The target is a DUF3168 domain-containing protein from the bacterial order Hyphomicrobiales, and the sequence shown may be just one of its domains. Its binding site spans several strands and the neighboring loops, where arginines lie among prolines, leucines and small polar residues.

Target sequence: MTNLATRDAVKALVAALQSDTALGAFTITDRPARPSALPHIRVGPVSEEPWSTGTSNGAKLSVSLALTSRSGSFSLLVDAADAIAALLETPLTITAATSVVQRLTTTRFAHEPSGNLERATLSVALLIDLGDAP

The starting binder, a helical miniprotein of 78 residues: SSLSEKERIDYAYDFLVFIYDYAMNNGLANEPLVDAIDLAMLTLEPEMDKAFERVDKALNEKGVKLQDVYEEFKEERQ

Here is the predicted structure of the unmutated complex.
Amino acid sequence: MTNLATRDAVKALVAALQSDTALGAFTITDRPARPSALPHIRVGPVSEEPWSTGTSNGAKLSVSLALTSRSGSFSLLVDAADAIAALLETPLTITAATSVVQRLTTTRFAHEPSGNLERATLSVALLIDLGDAP
Amino acid sequence: SSLSEKERIDYAYDFLVFIYDYAMNNGLANEPLVDAIDLAMLTLEPEMDKAFERVDKALNEKGVKLQDVYEEFKEERQ
Repeated sequence: MTNLATRDAVKALVAALQSDTALGAFTITDRPARPSALPHIRVGPVSEEPWSTGTSNGAKLSVSLALTSRSGSFSLLVDAADAIAALLETPLTITAATSVVQRLTTTRFAHEPSGNLERATLSVALLIDLGDAP
Repeated sequence: SSLSEKERIDYAYDFLVFIYDYAMNNGLANEPLVDAIDLAMLTLEPEMDKAFERVDKALNEKGVKLQDVYEEFKEERQ
């Protein structure tokens, strides 16, 4: 388990989201963004814990996603959450690692009166295999 | 020095980005703090004081004072 596995997994998730045409309305980044980027998906933060088998090193990651749009676009966020769940049915391409499990584990929708925003907060579970110890 | 309104808003955005990097670099980043920074970025122009109040509250829950992070921000910009 290392910060490198987390960083590479986040990069892979961002790349997959950016390439998905169903999410084409969104600006997708791994950082907070200004209002000009709405509708926007923030990828992160990540919580990480180690896991291993007797023959494999790896990590369990929980990746937060925050989807934000202006009021009146709740269905956009619902459709995006469905697209993300579908996207996770295909293994992510992660540098020097294999994603063994990819699953959307929580979804929460809320209206934010400040800025007149709609938000969806999602969690993605990833189980990452870093390969055999020599 | 004296700053225009645009320059003050851009300065505040730069500080929010600095807070994000500070949190990531110091192992402080969690969902409540990053969410507060995220919302602060999105609501800064109409409600600057409220945006920073949210971030300050989330930092305080991690045992960090916004004022201390601001002093580091100023030092980095010199």

All structures and effects on binding described here are presumably reasonable estimates from computation, and none has been measured. Each step mutates the running best, initially the starting binder, and is judged against it.

## Step 1: M41→I + D56→S

M41, in the binder's second helix, lies against target P32 and A33, while D56, in the third, has no lasting contact with the target. With both mutated, predicted affinity falls. I41 reaches only P32, S56 stays clear of the target, and binder I37 loses its hold on P32. The shorter, branched isoleucine may fit this loop less well, although the pair cannot establish that.

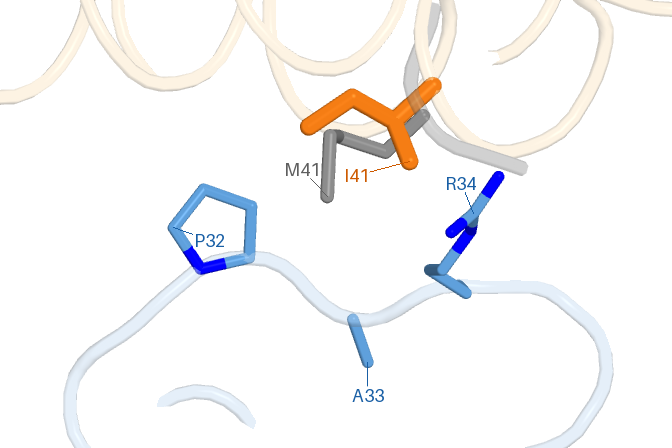
M41→I beside target P32, A33 and R34, with the old side chain gray, the new one orange and the target's residues blue. The close-ups each come from a single predicted structure, whose polar contacts are dashed; the text counts only contacts that most of the models share.

## Step 2: D38→K + E47→L

D38, in the second helix, forms salt bridges with target R42 and R119. E47, in the following loop, hydrogen-bonds to target S114. Predicted binding is far weaker, and the variant cannot be placed reliably on the target. A positive lysine between two arginines is a likely cause, but leucine also gives up the hydrogen bond.

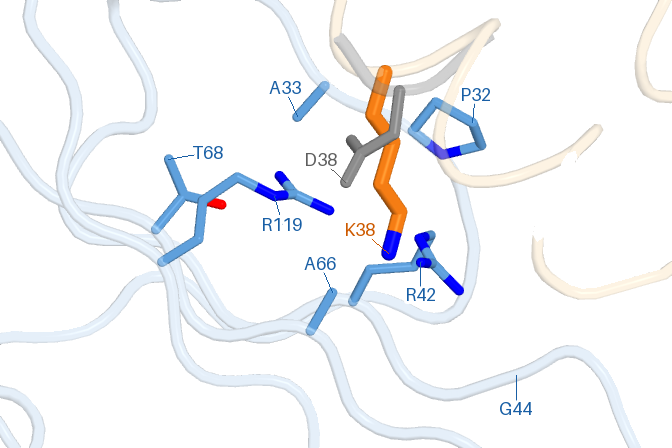
D38→K, superimposed on the earlier design's pose, near target R42 and R119.

## Step 3: M41→I

This time M41, the contact for target P32 and A33, changes alone. The variant is a poorer predicted binder. I41 touches target P32 and R34 but misses A33, and binder I37 and Y13 lose their contacts with target P32 and P35, respectively. This mutation alone is thus enough to cause a decline, probably because flexible methionine follows the loop's surface better.

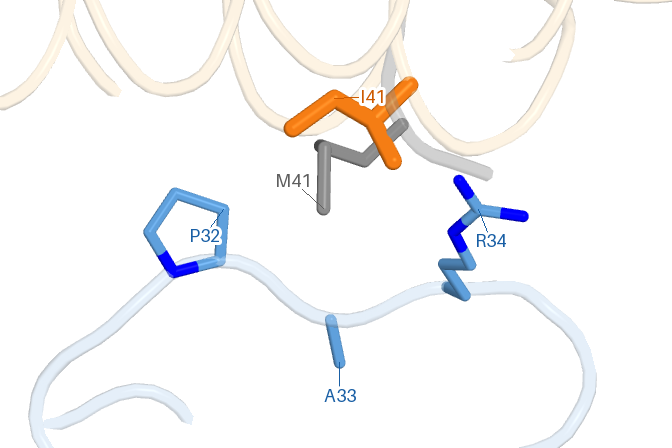
M41→I with target P32, A33 and R34.

## Step 4: Y13→E

Y13, in the first helix, rests against target R34 and P35. With glutamate there, the modelled interaction gets weaker. E13 forms a salt bridge with R34 but leaves P35, and contacts rearrange elsewhere. Binder D10 already pairs with R34, so a second acid may be worth less than the broad surface of the ring.

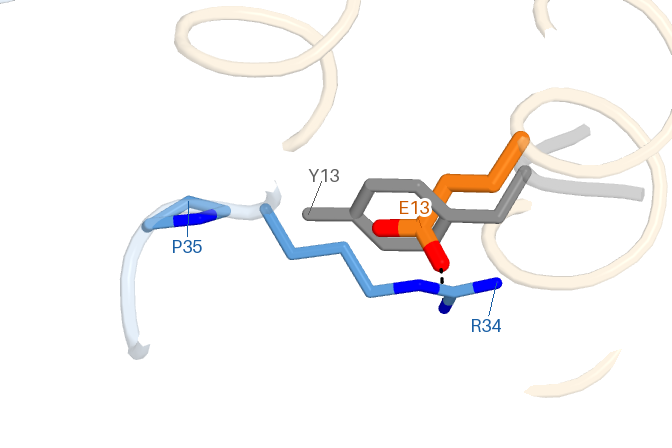
Y13→E next to target R34 and P35.

## Step 5: Y20→F

Y20, also in the first helix, covers target R31 and P32 and hydrogen-bonds to the backbone of target D30. Predicted affinity rises, and Y20→F is carried forward. F20 keeps both packing contacts without the hydrogen bond, and binder L39 gains a contact with target E112. The ring seems to supply what matters here, though the contacts do not clearly explain the gain.

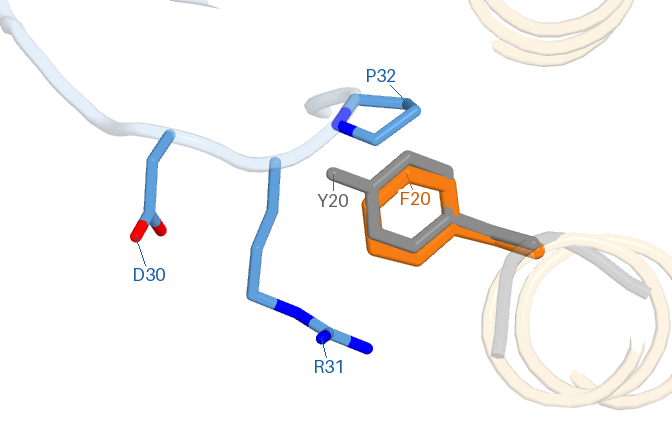
Y20→F beside target D30, R31 and P32.

## Step 6: F20→I + L42→I

F20 lies over target R31 and P32, and L42, in the second helix, sits against target L38, T68 and L117. The double mutant has weaker predicted binding. Both isoleucines keep those partners, but the salt bridge from binder D10 to target R34 disappears. Branching near the backbone may alter the fit at either position.

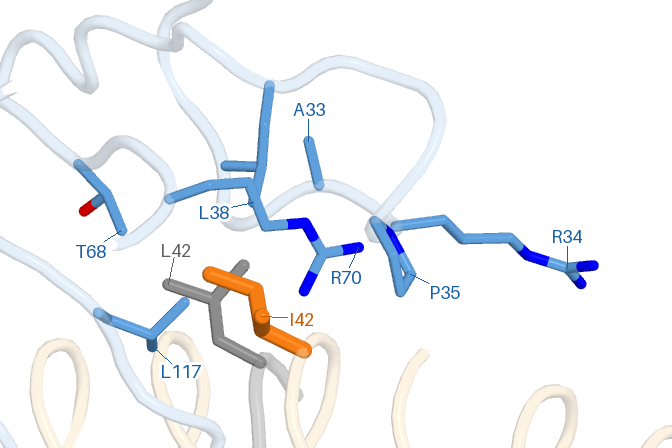
L42→I among target L38, T68 and L117.

## Step 7: D10→F + D35→E

D10, in the first helix, pairs with target R34. D35, in the second, pairs with target R42 and R119 in the running best. Predicted affinity falls sharply, and no dependable binding geometry emerges. Phenylalanine removes a charge whereas glutamate preserves one, making position 10 the likelier culprit, though neither mutation is isolated.

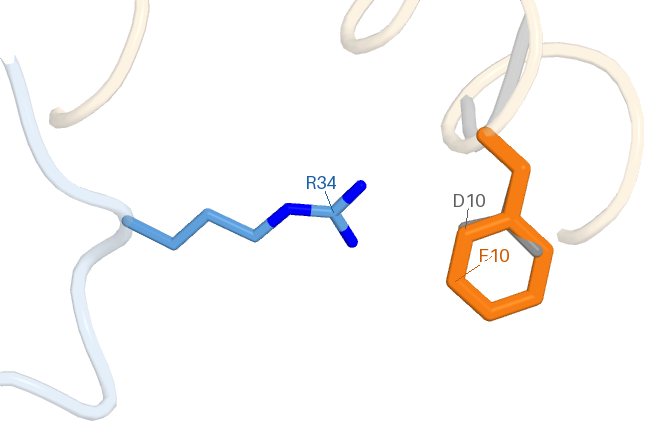
D10→F, overlaid on the earlier design's pose, beside target R34.

## Step 8: L42→M + E47→Y

L42 nestles against target L38, T68 and L117, while E47 touches and hydrogen-bonds to target S114. The result is a poorer predicted binder. M42 trades target T68 for A33, and Y47 touches S114 without the hydrogen bond. Either the altered packing or the lost polar contact could be responsible.

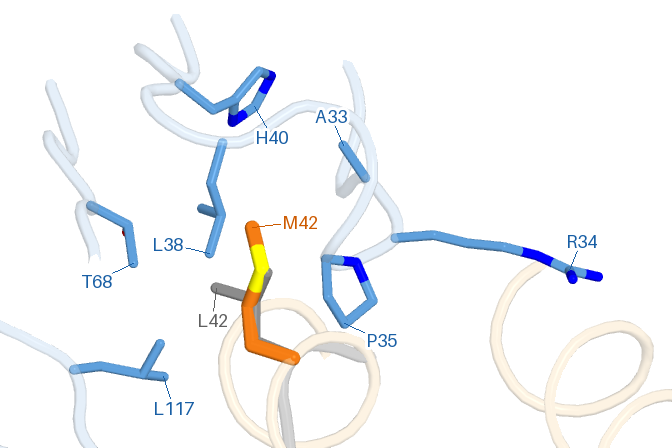
L42→M near target A33, L38, T68 and L117.

## Step 9: D10→E + L39→I

D10 holds the salt bridge to target R34, and L39, in the second helix, touches target E112. The modelled interaction gets stronger, so both mutations enter the running best. E10 keeps the bridge, and I39 meets target R119 as well as E112. Binder L42 adds target R34 and P35, and binder M24 reaches target P45. A longer acid and a reshaped hydrophobic side chain may together seat the helices more snugly.

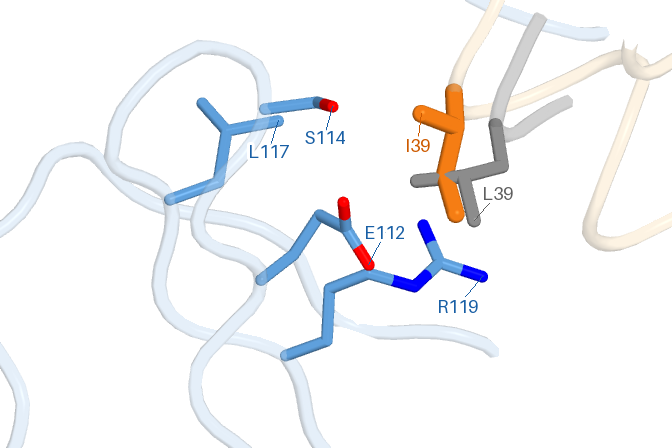
L39→I with target E112, S114, L117 and R119.

## Step 10: D38→E + M41→I

D38 lies against target R42 and R119, forming salt bridges with both, and M41 covers target P32 and A33. Predicted binding weakens. E38 keeps its bridges and adds a hydrogen bond to the backbone of A33, but I41 loses A33 and binder I37 again leaves P32. Since M41→I was unfavorable alone, the decline need not come from E38.

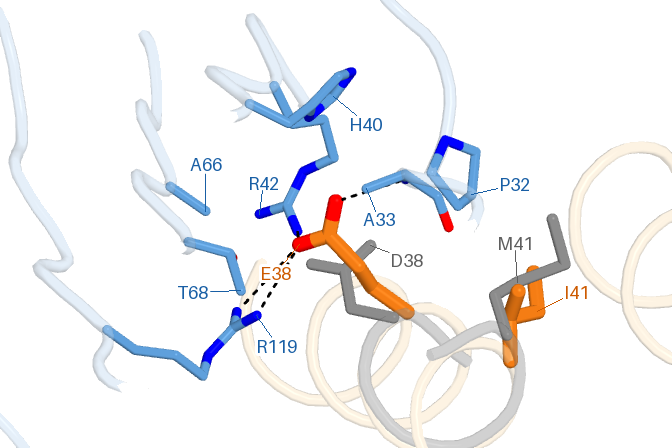
D38→E + M41→I near target P32, A33, R42 and R119.

## Step 11: E10→L + F20→E

E10 pairs with target R34, and F20 now contacts target R31, P32 and R42. This variant is a much poorer predicted binder. L10 only grazes R34, while E20 keeps P32, leaves R31 and forms a salt bridge with R42. The new ion pair apparently cannot make up for losing both the old one and the aromatic ring.

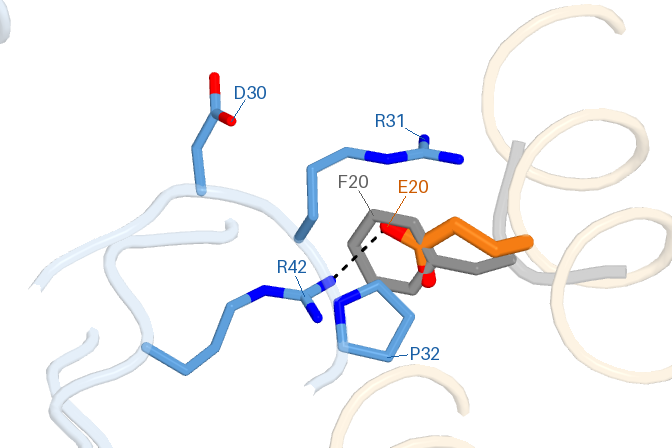
F20→E beside target R31, P32 and R42.

## Step 12: Y13→Q + D21→Y

Y13 leans on target R34, and D21, further along the first helix, forms a salt bridge with target R31. The modelled interaction gets far weaker, and the binder shifts on the target. Q13 has no persistent contact, Y21 offers R31 a hydrogen bond instead of a salt bridge, and binder E10 loses R34. Loosening the hold on both arginines plausibly unseats the helix.

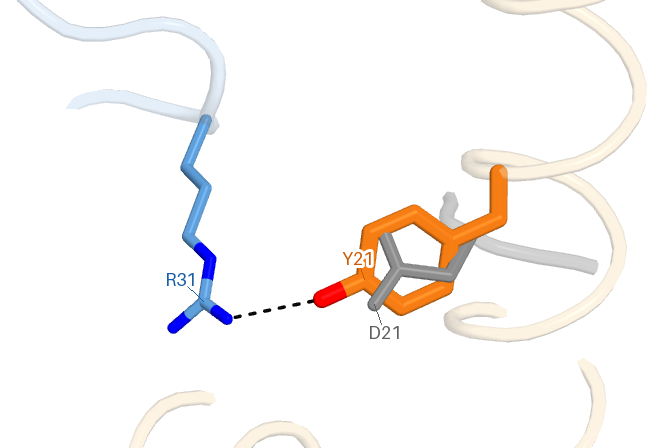
D21→Y next to target R31.

## Step 13: E10→K

The glutamate paired with target R34 becomes lysine. Predicted affinity falls. K10 makes no stable contact with the target, and binder M24 leaves target P45. A positive side chain cannot replace the acid as the arginine's partner, which probably explains the loss.

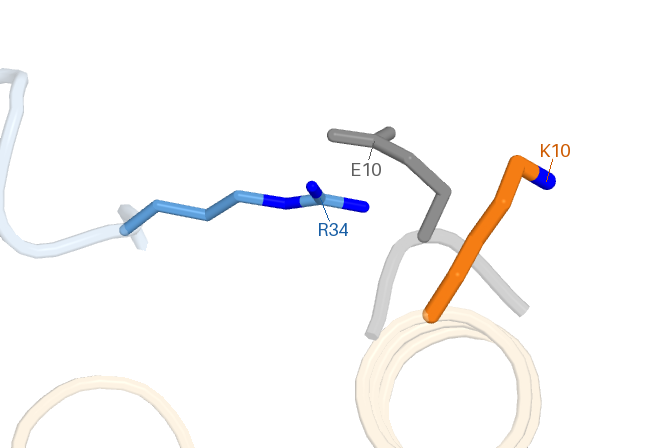
E10→K beside target R34.

## Step 14: F20→W + R54→N

F20 touches target R31, P32 and R42. R54, in the third helix, pairs with target E112 and hydrogen-bonds to target S114. Predicted binding is about the same, and the running best stays. W20 keeps P32 and R42, while N54 loses touch with the target. A larger ring seems tolerated and R54 dispensable, unless the two effects cancel.

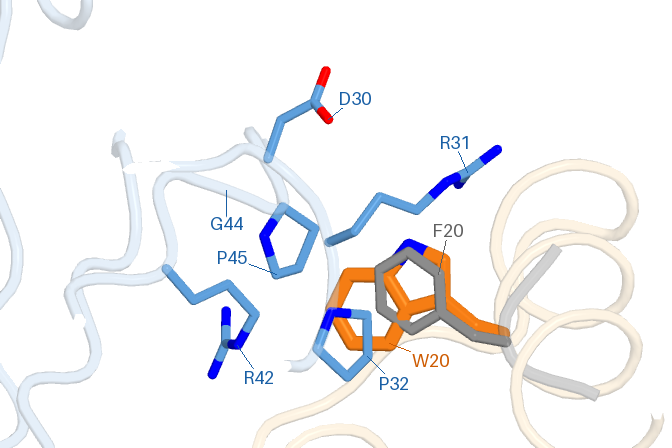
F20→W near target R31, P32 and R42.

## Step 15: F20→Y + E31→W

F20 has the same three partners, while E31, in the binder's second helix, only brushes target T121. Predicted affinity holds roughly level, and neither mutation is kept. Y20 contacts target P32 and R42, and W31 settles against T121. Phenylalanine's earlier advantage may depend on context, or W31 may offset the return to tyrosine.

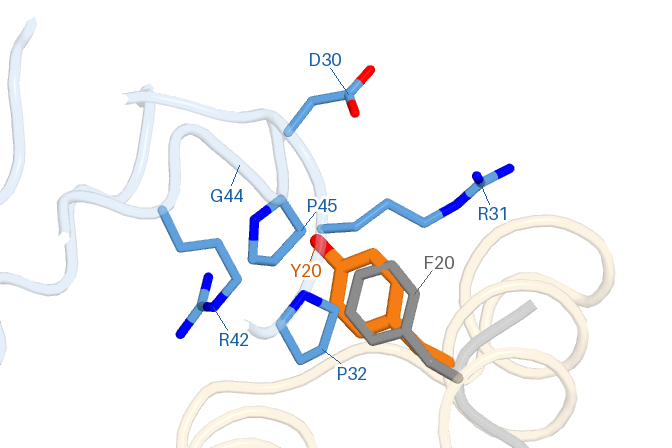
F20→Y with target R31, P32 and R42.

## Step 16: E10→R

Arginine replaces E10, the salt-bridge partner of target R34. Predicted binding is weaker. R10 finds no lasting contact, so, as with lysine, the missing ion pair is the likely reason.

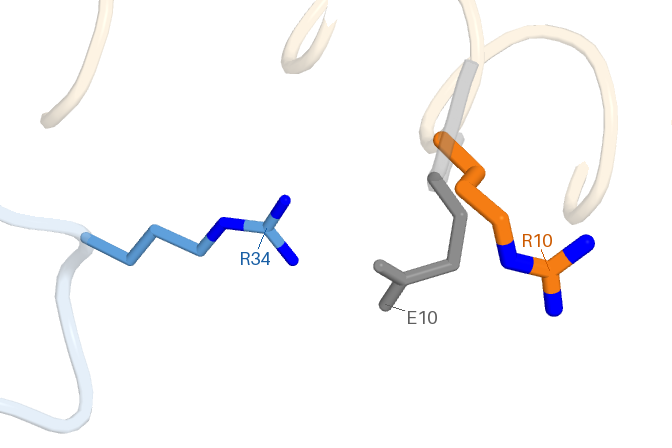
E10→R next to target R34.

## Step 17: E31→D

Binder E31, in marginal contact with target T121, is shortened by one carbon. The modelled interaction is essentially unchanged, and the running best retains E31. D31 hydrogen-bonds to target S64, but such an exposed bond may gain little over contact with water.

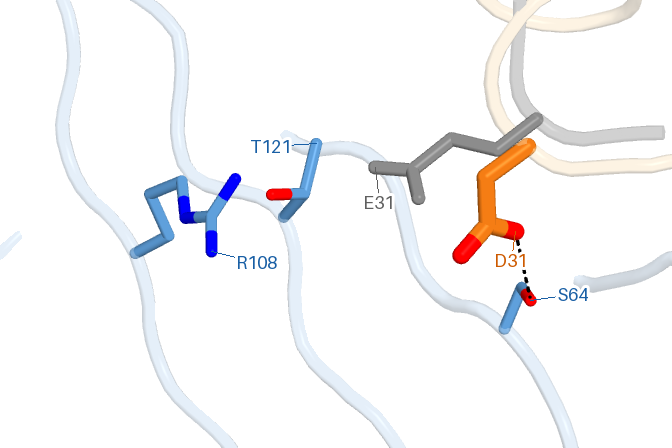
E31→D near target S64, R108 and T121.

## Step 18: E10→I

E10 gives up its pairing with target R34 to become isoleucine. Predicted affinity falls steeply. I10 makes no sustained contact, and binder M24 and M41 lose target P45 and P32, respectively. Every non-acidic residue tried here comes with a decline, suggesting that the salt bridge helps position the binder. The wider loss of packing may be why isoleucine fares worse than lysine or arginine.

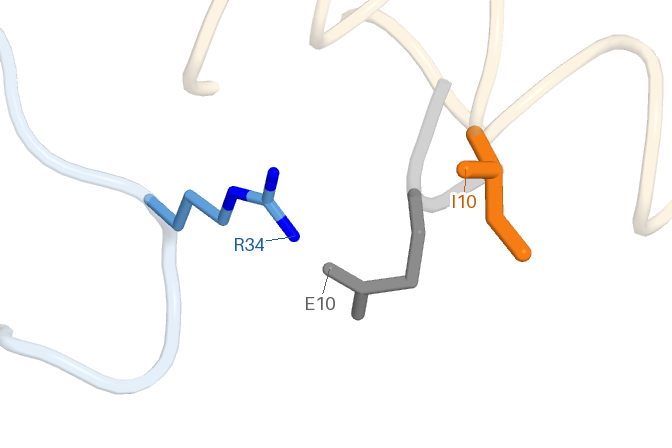
E10→I beside target R34.

## Step 19: D35→E + P46→E

D35 now pairs only with target R119, and P46, at the end of the second helix, has no regular target contact. The variant is a better predicted binder, and both mutations are kept. E35 bridges target R108 and R119, while binder E31 gains a salt bridge to target R42 and a hydrogen bond to target S64. Glutamate's extra reach probably helps, which also points to D10→F as the problem in step 7. E46 stays off the target, but replacing proline could contribute through the helix itself.

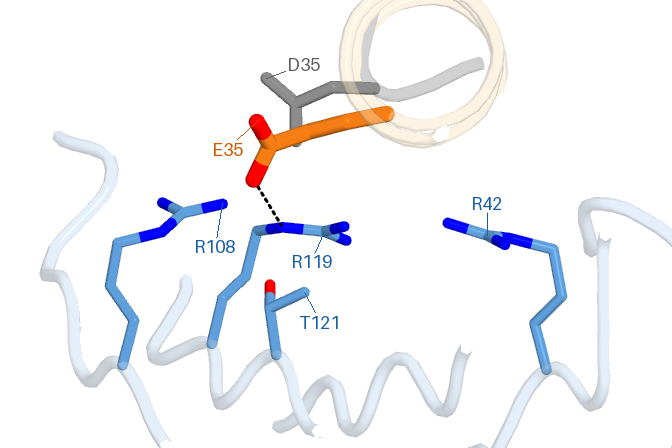
D35→E among target R42, R108, R119 and T121.

## What the target wants

The best design overall carries D10→E + Y20→F + D35→E + L39→I + P46→E. Its predicted binding is far stronger than that of the starting binder, and its interface is modelled with confidence.

Final sequence: SSLSEKERIEYAYDFLVFIFDYAMNNGLANEPLVEAIDIAMLTLEEEMDKAFERVDKALNEKGVKLQDVYEEFKEERQ

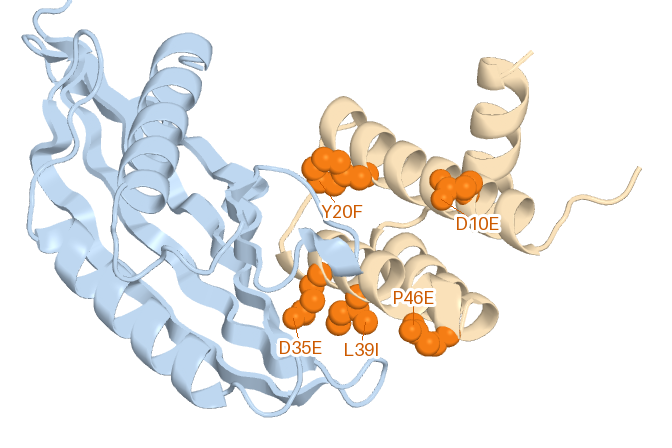
The final complex, with the target pale blue, the binder pale orange and the side chains that differ from the start as orange spheres.

The predictions favor acids facing the target's arginines. Binder E10 pairs with R34, D21 with R31, E35 with R108 and R119, D38 with R42 and R119, and E31 with R42. The evidence is clearest at position 10, while position 31 appears more tolerant.

They also favor close packing around these charges: tyrosine at binder position 13 against target R34, an aromatic ring at 20 over target P32, and methionine at 41 on target P32 and A33. Binder L42 fits against target L38, T68 and L117, and I39 against target E112 and R119, although neither position was changed alone.

The predictions argue against basic or hydrophobic residues at binder position 10, isoleucine at 41 and, less certainly, lysine at 38. They also discourage giving up the rings at 13 or 20, even in exchange for a new salt bridge.